User: The target is an SCP2 domain-containing protein from a Hadesarchaea archaeon.

Target sequence: MKEFLKAVPDLLSKMVEKMETLNLASFVREVPQASSKFLDVLWEGLGVLAEEDPEIRKKMEEMGALIVNFKATDSPMVGHFKVSGGQLSGGGKGVMTADLTVFASTADLVGLLTGKVDPIWGALTGRYKVEGKVADAMRLAPLMKLLPKLLVKRGGSEGKVL

Starting minibinder sequence: MEELKRELEEIRQEVLRLKSPGDKLGEKLLDFIEDVREAIEKIIEEEPDPEKAEERVRDVVEIARLALQLYEYIKRIRRAEEEEASQ

Structure prediction before any mutation:
Amino acid sequence: MKEFLKAVPDLLSKMVEKMETLNLASFVREVPQASSKFLDVLWEGLGVLAEEDPEIRKKMEEMGALIVNFKATDSPMVGHFKVSGGQLSGGGKGVMTADLTVFASTADLVGLLTGKVDPIWGALTGRYKVEGKVADAMRLAPLMKLLPKLLVKRGGSEGKVL
Amino acid sequence: MEELKRELEEIRQEVLRLKSPGDKLGEKLLDFIEDVREAIEKIIEEEPDPEKAEERVRDVVEIARLALQLYEYIKRIRRAEEEEASQ
């Protein structure tokens, strides 16, 4: 079942590198409806990766339900992601049922996803802002720490080695 | 520039090869690729510097390639799951 994931060890790290180096803010400004469609593809892919990782799925199950909107401060990029029943989903539109809304630059939103922006230090240093109930916001940082693991863990030996 | 337009067409053709009938994600990706094609035309019309125009076009084509790579990855995982379920 998962031999393909193991047999393509660099795909995810190449994706992370491209996401971090591309000028996504400029792209979203030029073609705003395209950013919604791109985010739909992205979050469906992340949902598949989360379903295929039992450790991450278990941690997401333990978190309960949380729906998070995100909005870039420097481009029209808007979207959401949702954890429910250990499943991850999302898309390129905000939802009215969101528990939280995250505001950051386009680059910082990407950095939160890829792990370049630590969710605790990012909040403390003002890299992003969160609106919503405090109890829900307290669950955001542990959840945000799981997202980069989807991209690194599948891509081989990258990450924690010094 | 002609090479970048050819690359986008190759990306579109690969989505068509991978897409199944009724595959909503594939349909959305084709719509996204059309948006990228329109963006390329807009960049060429609005950017007077041909080197800057090419750089901007390259950026949008690379985003399309990223989307294709992710879609291809999804399709391979789902195909593998279908094969195991039929055992």

Reply: Every structure here, and every gain, loss or lack of change in binding, is a computational estimate rather than a measurement.

User: Tell me whether the binder's Y73D variant gains or loses affinity for the target.

Reply: Neither; predicted affinity is about the same. Tyr73, on the binder's third helix, rests against the target's Leu11, Leu12 and Leu49. The shorter Asp touches Val8 and Leu11, so the ring appears dispensable. The starting design remains the running best.

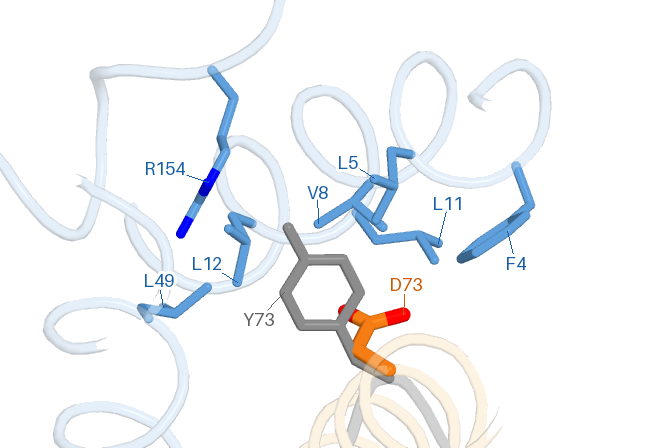
Y73D near target Val8, Leu11, Leu12 and Leu49, with the old side chain gray, the new one orange and target residues blue. The close-ups each come from a single predicted structure, whose polar contacts are dashed; the text counts only contacts that most of the models share.

User: Does V36K help or hurt?

Reply: It is predicted to hurt badly, and the variant has no reliable placement on the target. Val36, on the binder's second helix, makes no consistent target contact, so lost contacts don't explain this. A long, charged Lys may disturb the binder's own packing. The substitution is dropped.

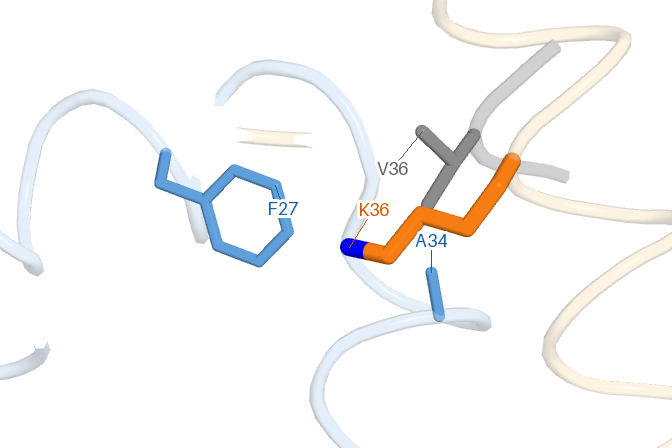
V36K with target Phe27 and Ala34.

User: Estimate whether K28F improves, impairs or maintains binding.

Reply: It likely impairs binding severely. Lys28, on the second helix, forms a salt bridge with the target's Asp40, which uncharged Phe cannot do. The modelled binding position becomes uncertain, suggesting that this charge pair helps locate the binder. Lys stays.

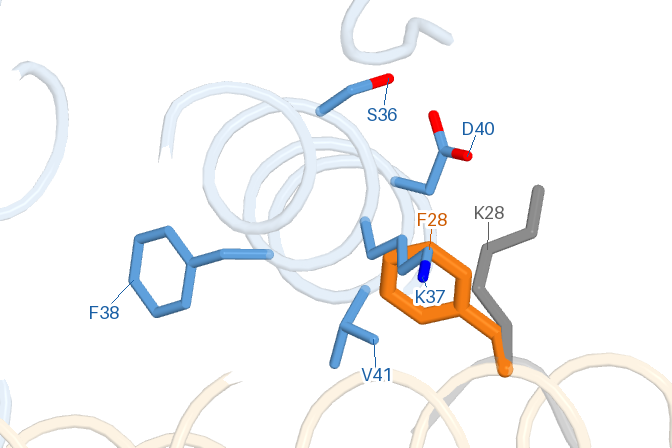
K28F, overlaid on the earlier design's pose, with target Lys37, Asp40 and Val41.

User: Does the variant with L25N and L70M gain or lose affinity?

Reply: It loses a great deal of predicted affinity, and no dependable complex emerges. On the second helix, Leu25 lies against the target's Val41 and Glu44; on the third, Leu70 meets Met15, Val41, Leu42 and Gly45. Polar Asn and flexible Met might each fit this largely nonpolar surface poorly, but their effects can't be separated. Neither is kept.

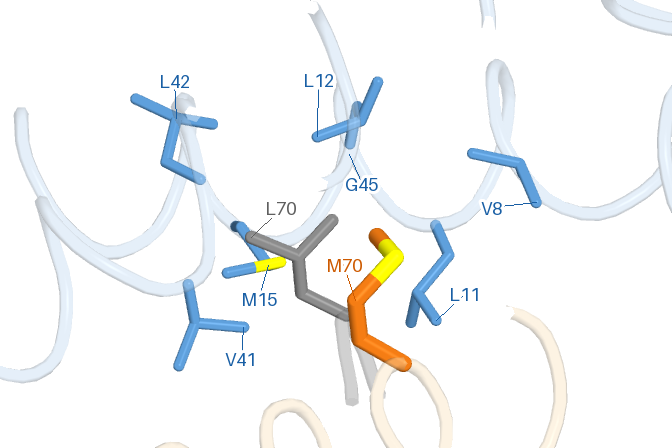
L70M with target Met15, Val41, Leu42 and Gly45.

User: Does Y73H help or hurt?

Reply: Neither, by prediction. Like Asp, His touches the target's Val8 and Leu11 and gives up Tyr's contacts with Leu12 and Leu49. Those contacts seem to add little on balance, and the running best is unchanged.

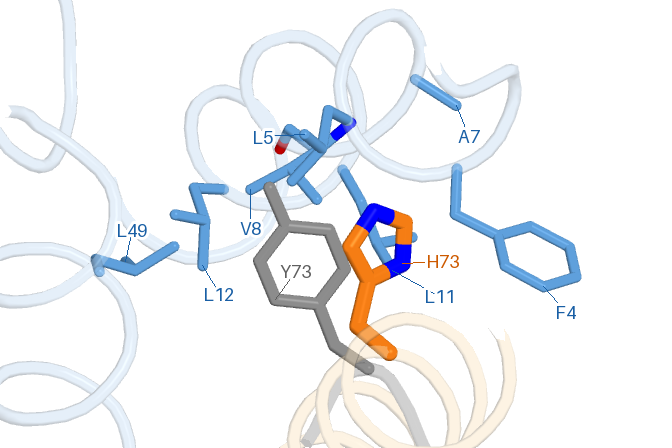
Y73H with target Val8, Leu11, Leu12 and Leu49.

User: Estimate the effect of D31Y with F32W on binding.

Reply: They likely impair it. Both sit on the second helix, where Tyr31 touches the target's Lys37 as Asp did, but without a complementary charge. Trp32 retains Phe's contacts with target Ala34, Lys37 and Phe38, adds a hydrogen bond to the Ala34 backbone and loses Phe27. The lost charge or the added bulk could be responsible, and both substitutions are discarded.

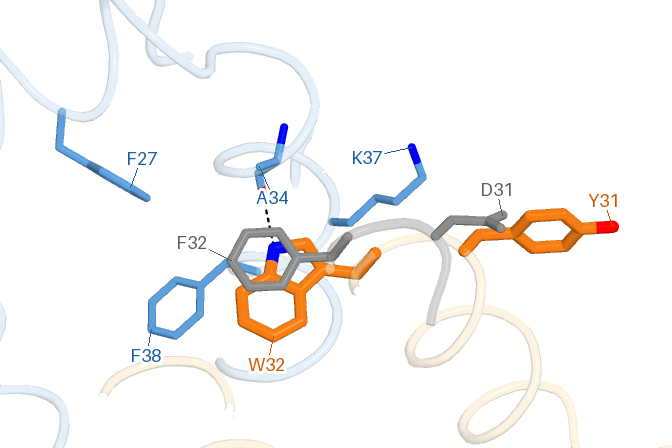
F32W and D31Y with target Phe27, Ala34, Lys37 and Phe38.

User: Tell me whether E62W with L66H gains or loses affinity.

Reply: The pair is predicted to lose affinity. On the third helix, Trp62 trades Glu's salt bridge with the target's Lys18 for contact with Lys14, Met15 and Lys18. Leu66 nestles among target Met15, Met19 and Phe38, whereas the more polar His touches Leu11 and Met15. Losing either the charge pair or the hydrophobic fit could account for this, and neither change is kept.

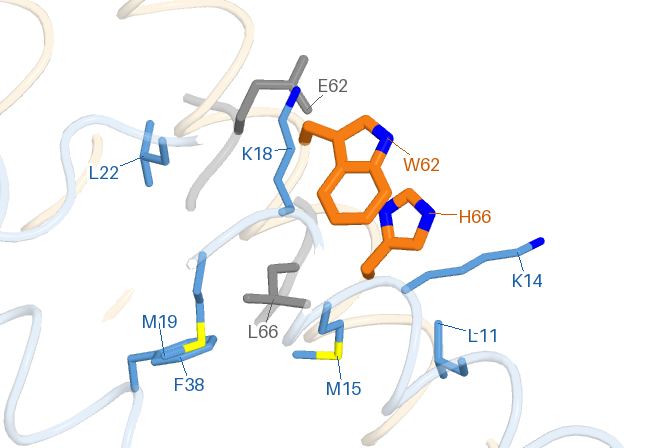
L66H and E62W with target Leu11, Lys14, Met15, Lys18, Met19 and Phe38.

User: Do K28Y and D59K help or hurt?

Reply: They hurt greatly in the prediction, leaving the binder's placement unresolved. Tyr28 cannot form the salt bridge to the target's Asp40, while Asp59, on the third helix, only grazes target Leu22 to begin with. The earlier Phe result casts suspicion on position 28, though Lys59 may contribute. Both are dropped.

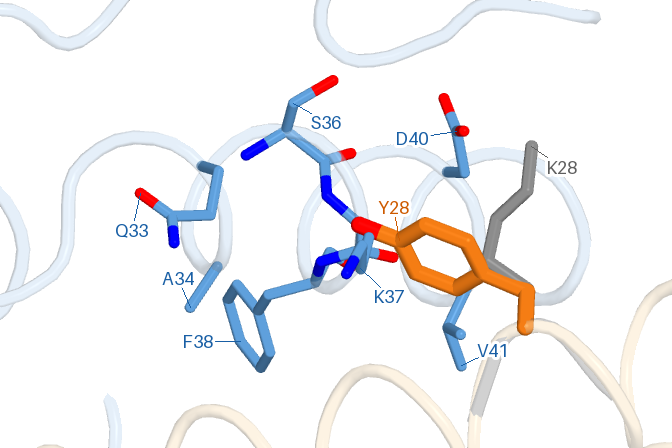
K28Y, superimposed on the earlier design's pose, with target Lys37, Asp40 and Val41.

User: Estimate whether D35L with E62R improves, impairs or maintains binding.

Reply: It likely impairs binding. Leu35, on the second helix, touches the target's Gln33, Ala34 and Lys37 but lacks Asp's salt bridge to Lys37. Arg62 loses the bridge to target Lys18 and touches Leu22 instead. The binder's Asp31 now pairs with Lys37, apparently without making up the difference, and some third-helix contacts with target Leu11 and Met15 disappear. The starting design still leads.

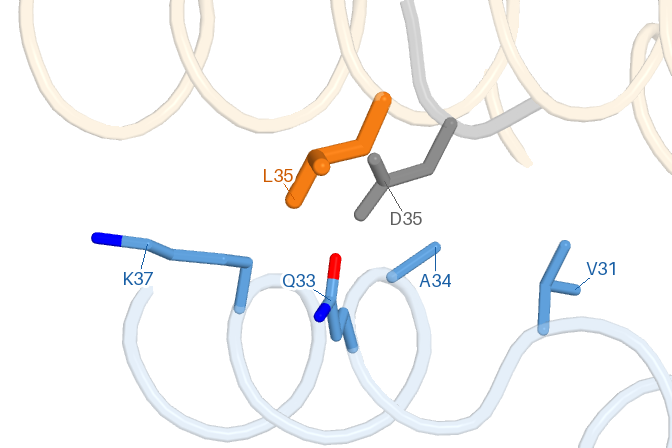
D35L with target Gln33, Ala34 and Lys37.

User: Does the variant with L70I and E81R gain or lose affinity?

Reply: It gains a great deal of predicted affinity. Glu81, late in the third helix, sits near the target's like-charged Glu52, whereas Arg forms salt bridges with both Glu51 and Glu52. Ile70 keeps Leu's contacts with target Met15, Val41 and Leu42, losing Gly45. Turning repulsion into attraction is a plausible explanation, although Ile may share the credit. Both enter the new running best.

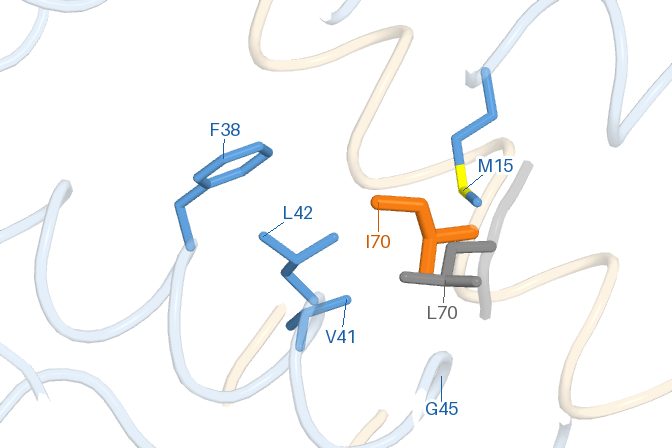
L70I with target Met15, Phe38, Val41, Leu42 and Gly45.

User: Do D59Y and R81E help or hurt?

Reply: They are predicted to hurt. Asp59 only brushes the target's Asn23, while Tyr spreads across Leu22, Asn23, Ser26 and Phe27 and hydrogen-bonds to the backbone of Asn23 and Leu24. Glu81, however, gives up Arg's salt bridges and again faces target Glu52. That repulsion may outweigh whatever Tyr offers, though Tyr's own effect is unknown. The running best keeps Asp59 and Arg81.

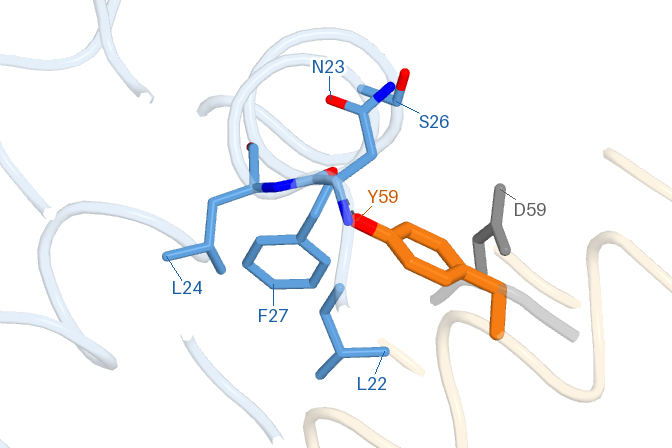
D59Y with target Leu22, Asn23, Leu24, Ser26 and Phe27.

User: Estimate what L25A with D31F does to binding.

Reply: It likely impairs binding severely. Ala25 scarcely reaches the target's Val41 and Glu44, which Leu covers. Phe31 still touches target Lys37, but without Asp's negative charge. Both changes echo earlier paired losses at these positions, so either could matter, and neither is retained.

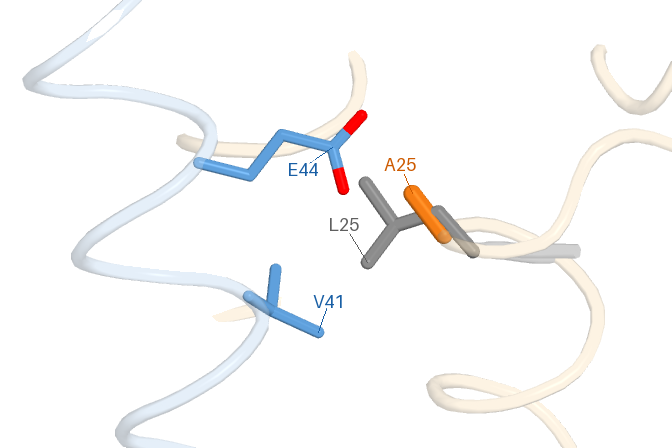
L25A with target Val41 and Glu44.

User: Tell me whether the K28W variant gains or loses affinity.

Reply: It loses much of its predicted affinity. In the running best, Lys28 touches the target's Lys37 and forms a salt bridge with Asp40; Trp keeps only the Lys37 contact. As with Phe, an aromatic ring seems a poor exchange for the positive charge, so Lys stays.

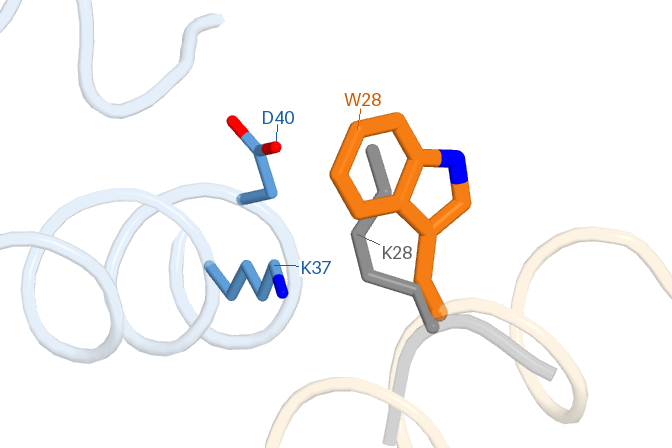
K28W with target Lys37 and Asp40.

User: Do L25I and F32L help or hurt?

Reply: They help, according to the prediction. Ile25 preserves the contacts with the target's Val41 and Glu44. Leu32 keeps Ala34, Lys37 and Phe38 but lets go of Phe27. Elsewhere, the binder's Ile43 reaches target Glu30, and its Val60 reaches Glu30 and Val31. The reshaped side chains may let the helices settle more snugly, though neither can be credited alone. Both join the running best.

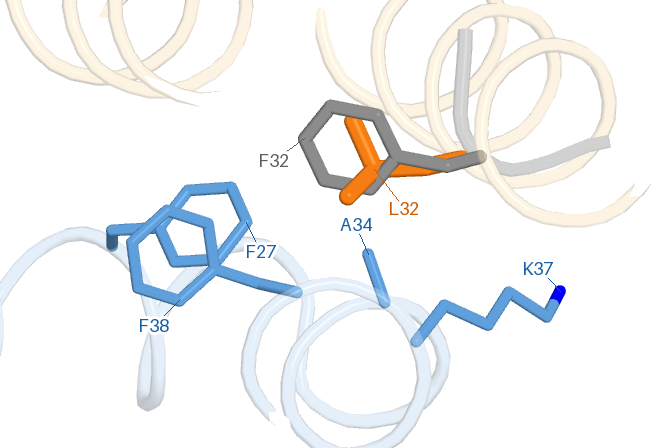
F32L with target Phe27, Ala34, Lys37 and Phe38.

User: Estimate whether K28Y with I70M improves, impairs or maintains binding.

Reply: It likely impairs binding greatly. Tyr28 lies against the target's Asp40 and Val41, but the salt bridge is gone. Met70 keeps target Met15 and Leu42 and loses Val41. Other aromatics at position 28 cause large losses on their own, so the result need not reflect Met. Both are set aside.

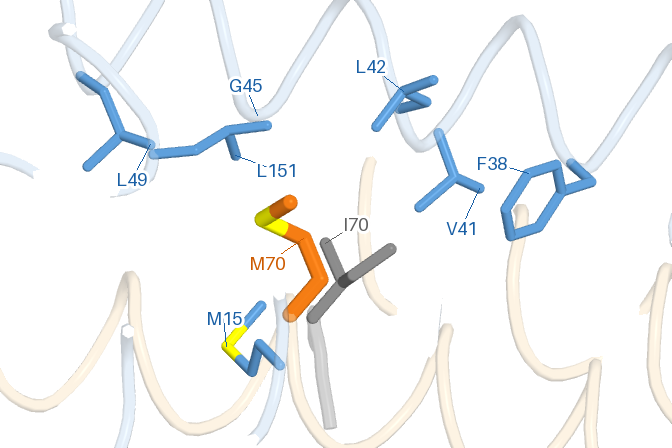
I70M with target Met15, Val41 and Leu42.

User: Does the Y73V variant gain or lose affinity?

Reply: It gains predicted affinity. Tyr73 here touches the target's Val8, Leu11, Leu12, Val48 and Leu49, and Val retains only Leu11 and Leu49. Yet the binder's Ile70 now reaches target Phe38, and its Arg76 touches Val8 and hydrogen-bonds to the Phe4 backbone. A compact nonpolar residue may let its neighbors approach while suiting the target's leucines better than Asp or His, although those are tested in an earlier design. Val73 is carried forward.

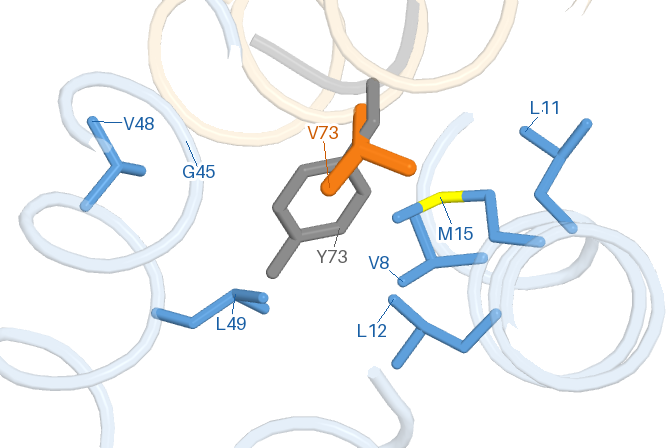
Y73V with target Val8, Leu11, Leu12, Val48 and Leu49.

User: Do L32Y and I70V help or hurt?

Reply: They are predicted to hurt badly. Tyr32 adds the target's Phe27 and Ala34 to Leu's contacts with Lys37 and Phe38, while the shorter Val70 no longer reaches Phe38. The binder's Val60 also loses target Glu30 and Val31. The ring may prop the helices away from the target, or Val may leave a gap. The running best stands.

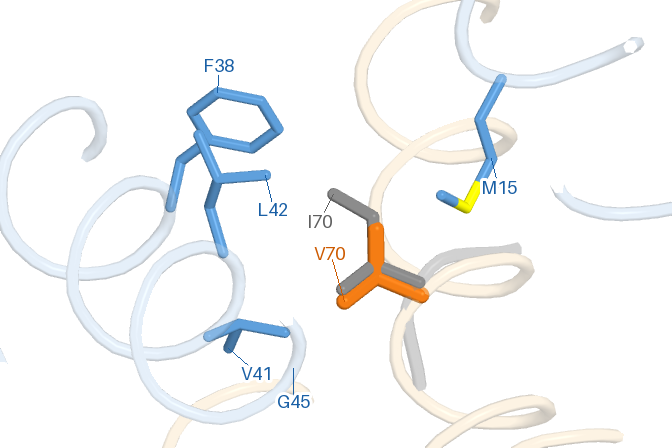
I70V with target Met15, Phe38, Val41 and Leu42.

User: Estimate whether I74D improves, impairs or maintains binding.

Reply: It likely maintains binding. Ile74, on the third helix, touches the target's Glu44 and Gly45; Asp loses those contacts and puts a like charge near Glu44. The binder's Ile25 newly touches target Asp40 and its Arg65 touches Lys18, but the contacts don't clearly explain this tolerance. Ile74 stays.

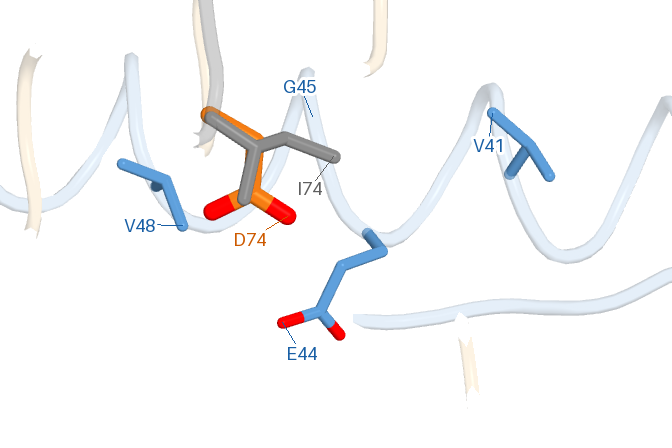
I74D with target Glu44 and Gly45.

User: Which design comes out best overall, and what does this target want from a binder?

Reply: The best carries L25I, F32L, L70I, Y73V and E81R. It is predicted to bind far better than the start, with a confidently modelled interface.

Final sequence: MEELKRELEEIRQEVLRLKSPGDKIGEKLLDLIEDVREAIEKIIEEEPDPEKAEERVRDVVEIARLALQIYEVIKRIRRAREEEASQ

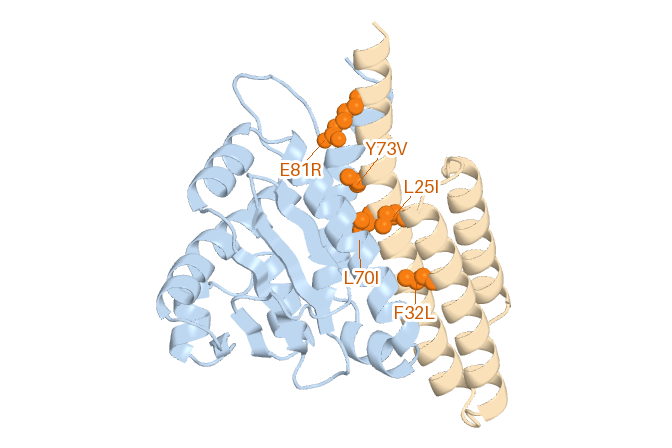
The whole final complex, with the target pale blue, the binder pale orange and side chains that differ from the start shown as orange spheres.

The predictions favor a nonpolar center made of medium-sized aliphatic side chains. The binder's Leu32, Ile63, Leu66 and Ile70 gather around the target's Phe38, with Leu66 and Ile70 also meeting Met15. Binder Ile25 covers target Val41, and compact Val73 fits against Leu11 and Leu49. Of these, only Val73 has support from a single substitution.

Around that center, they favor complementary charges. The clearest case is binder Lys28 opposite target Asp40. Paired substitutions also support binder Arg81 opposite target Glu51 and Glu52, Asp35 opposite Lys37, and Glu62 opposite Lys18.

They disfavor aromatics at binder position 28 and Lys at 36. Less certainly, since the changes come in pairs, they disfavor small or polar residues at 25, rings at 31, Trp or Tyr at 32, His at 66, Met or Val at 70, and Glu at 81. Position 74 tolerates Asp without benefit. Overall, the predictions favor matched charge and a snug fit over a large side chain that simply touches more of the target.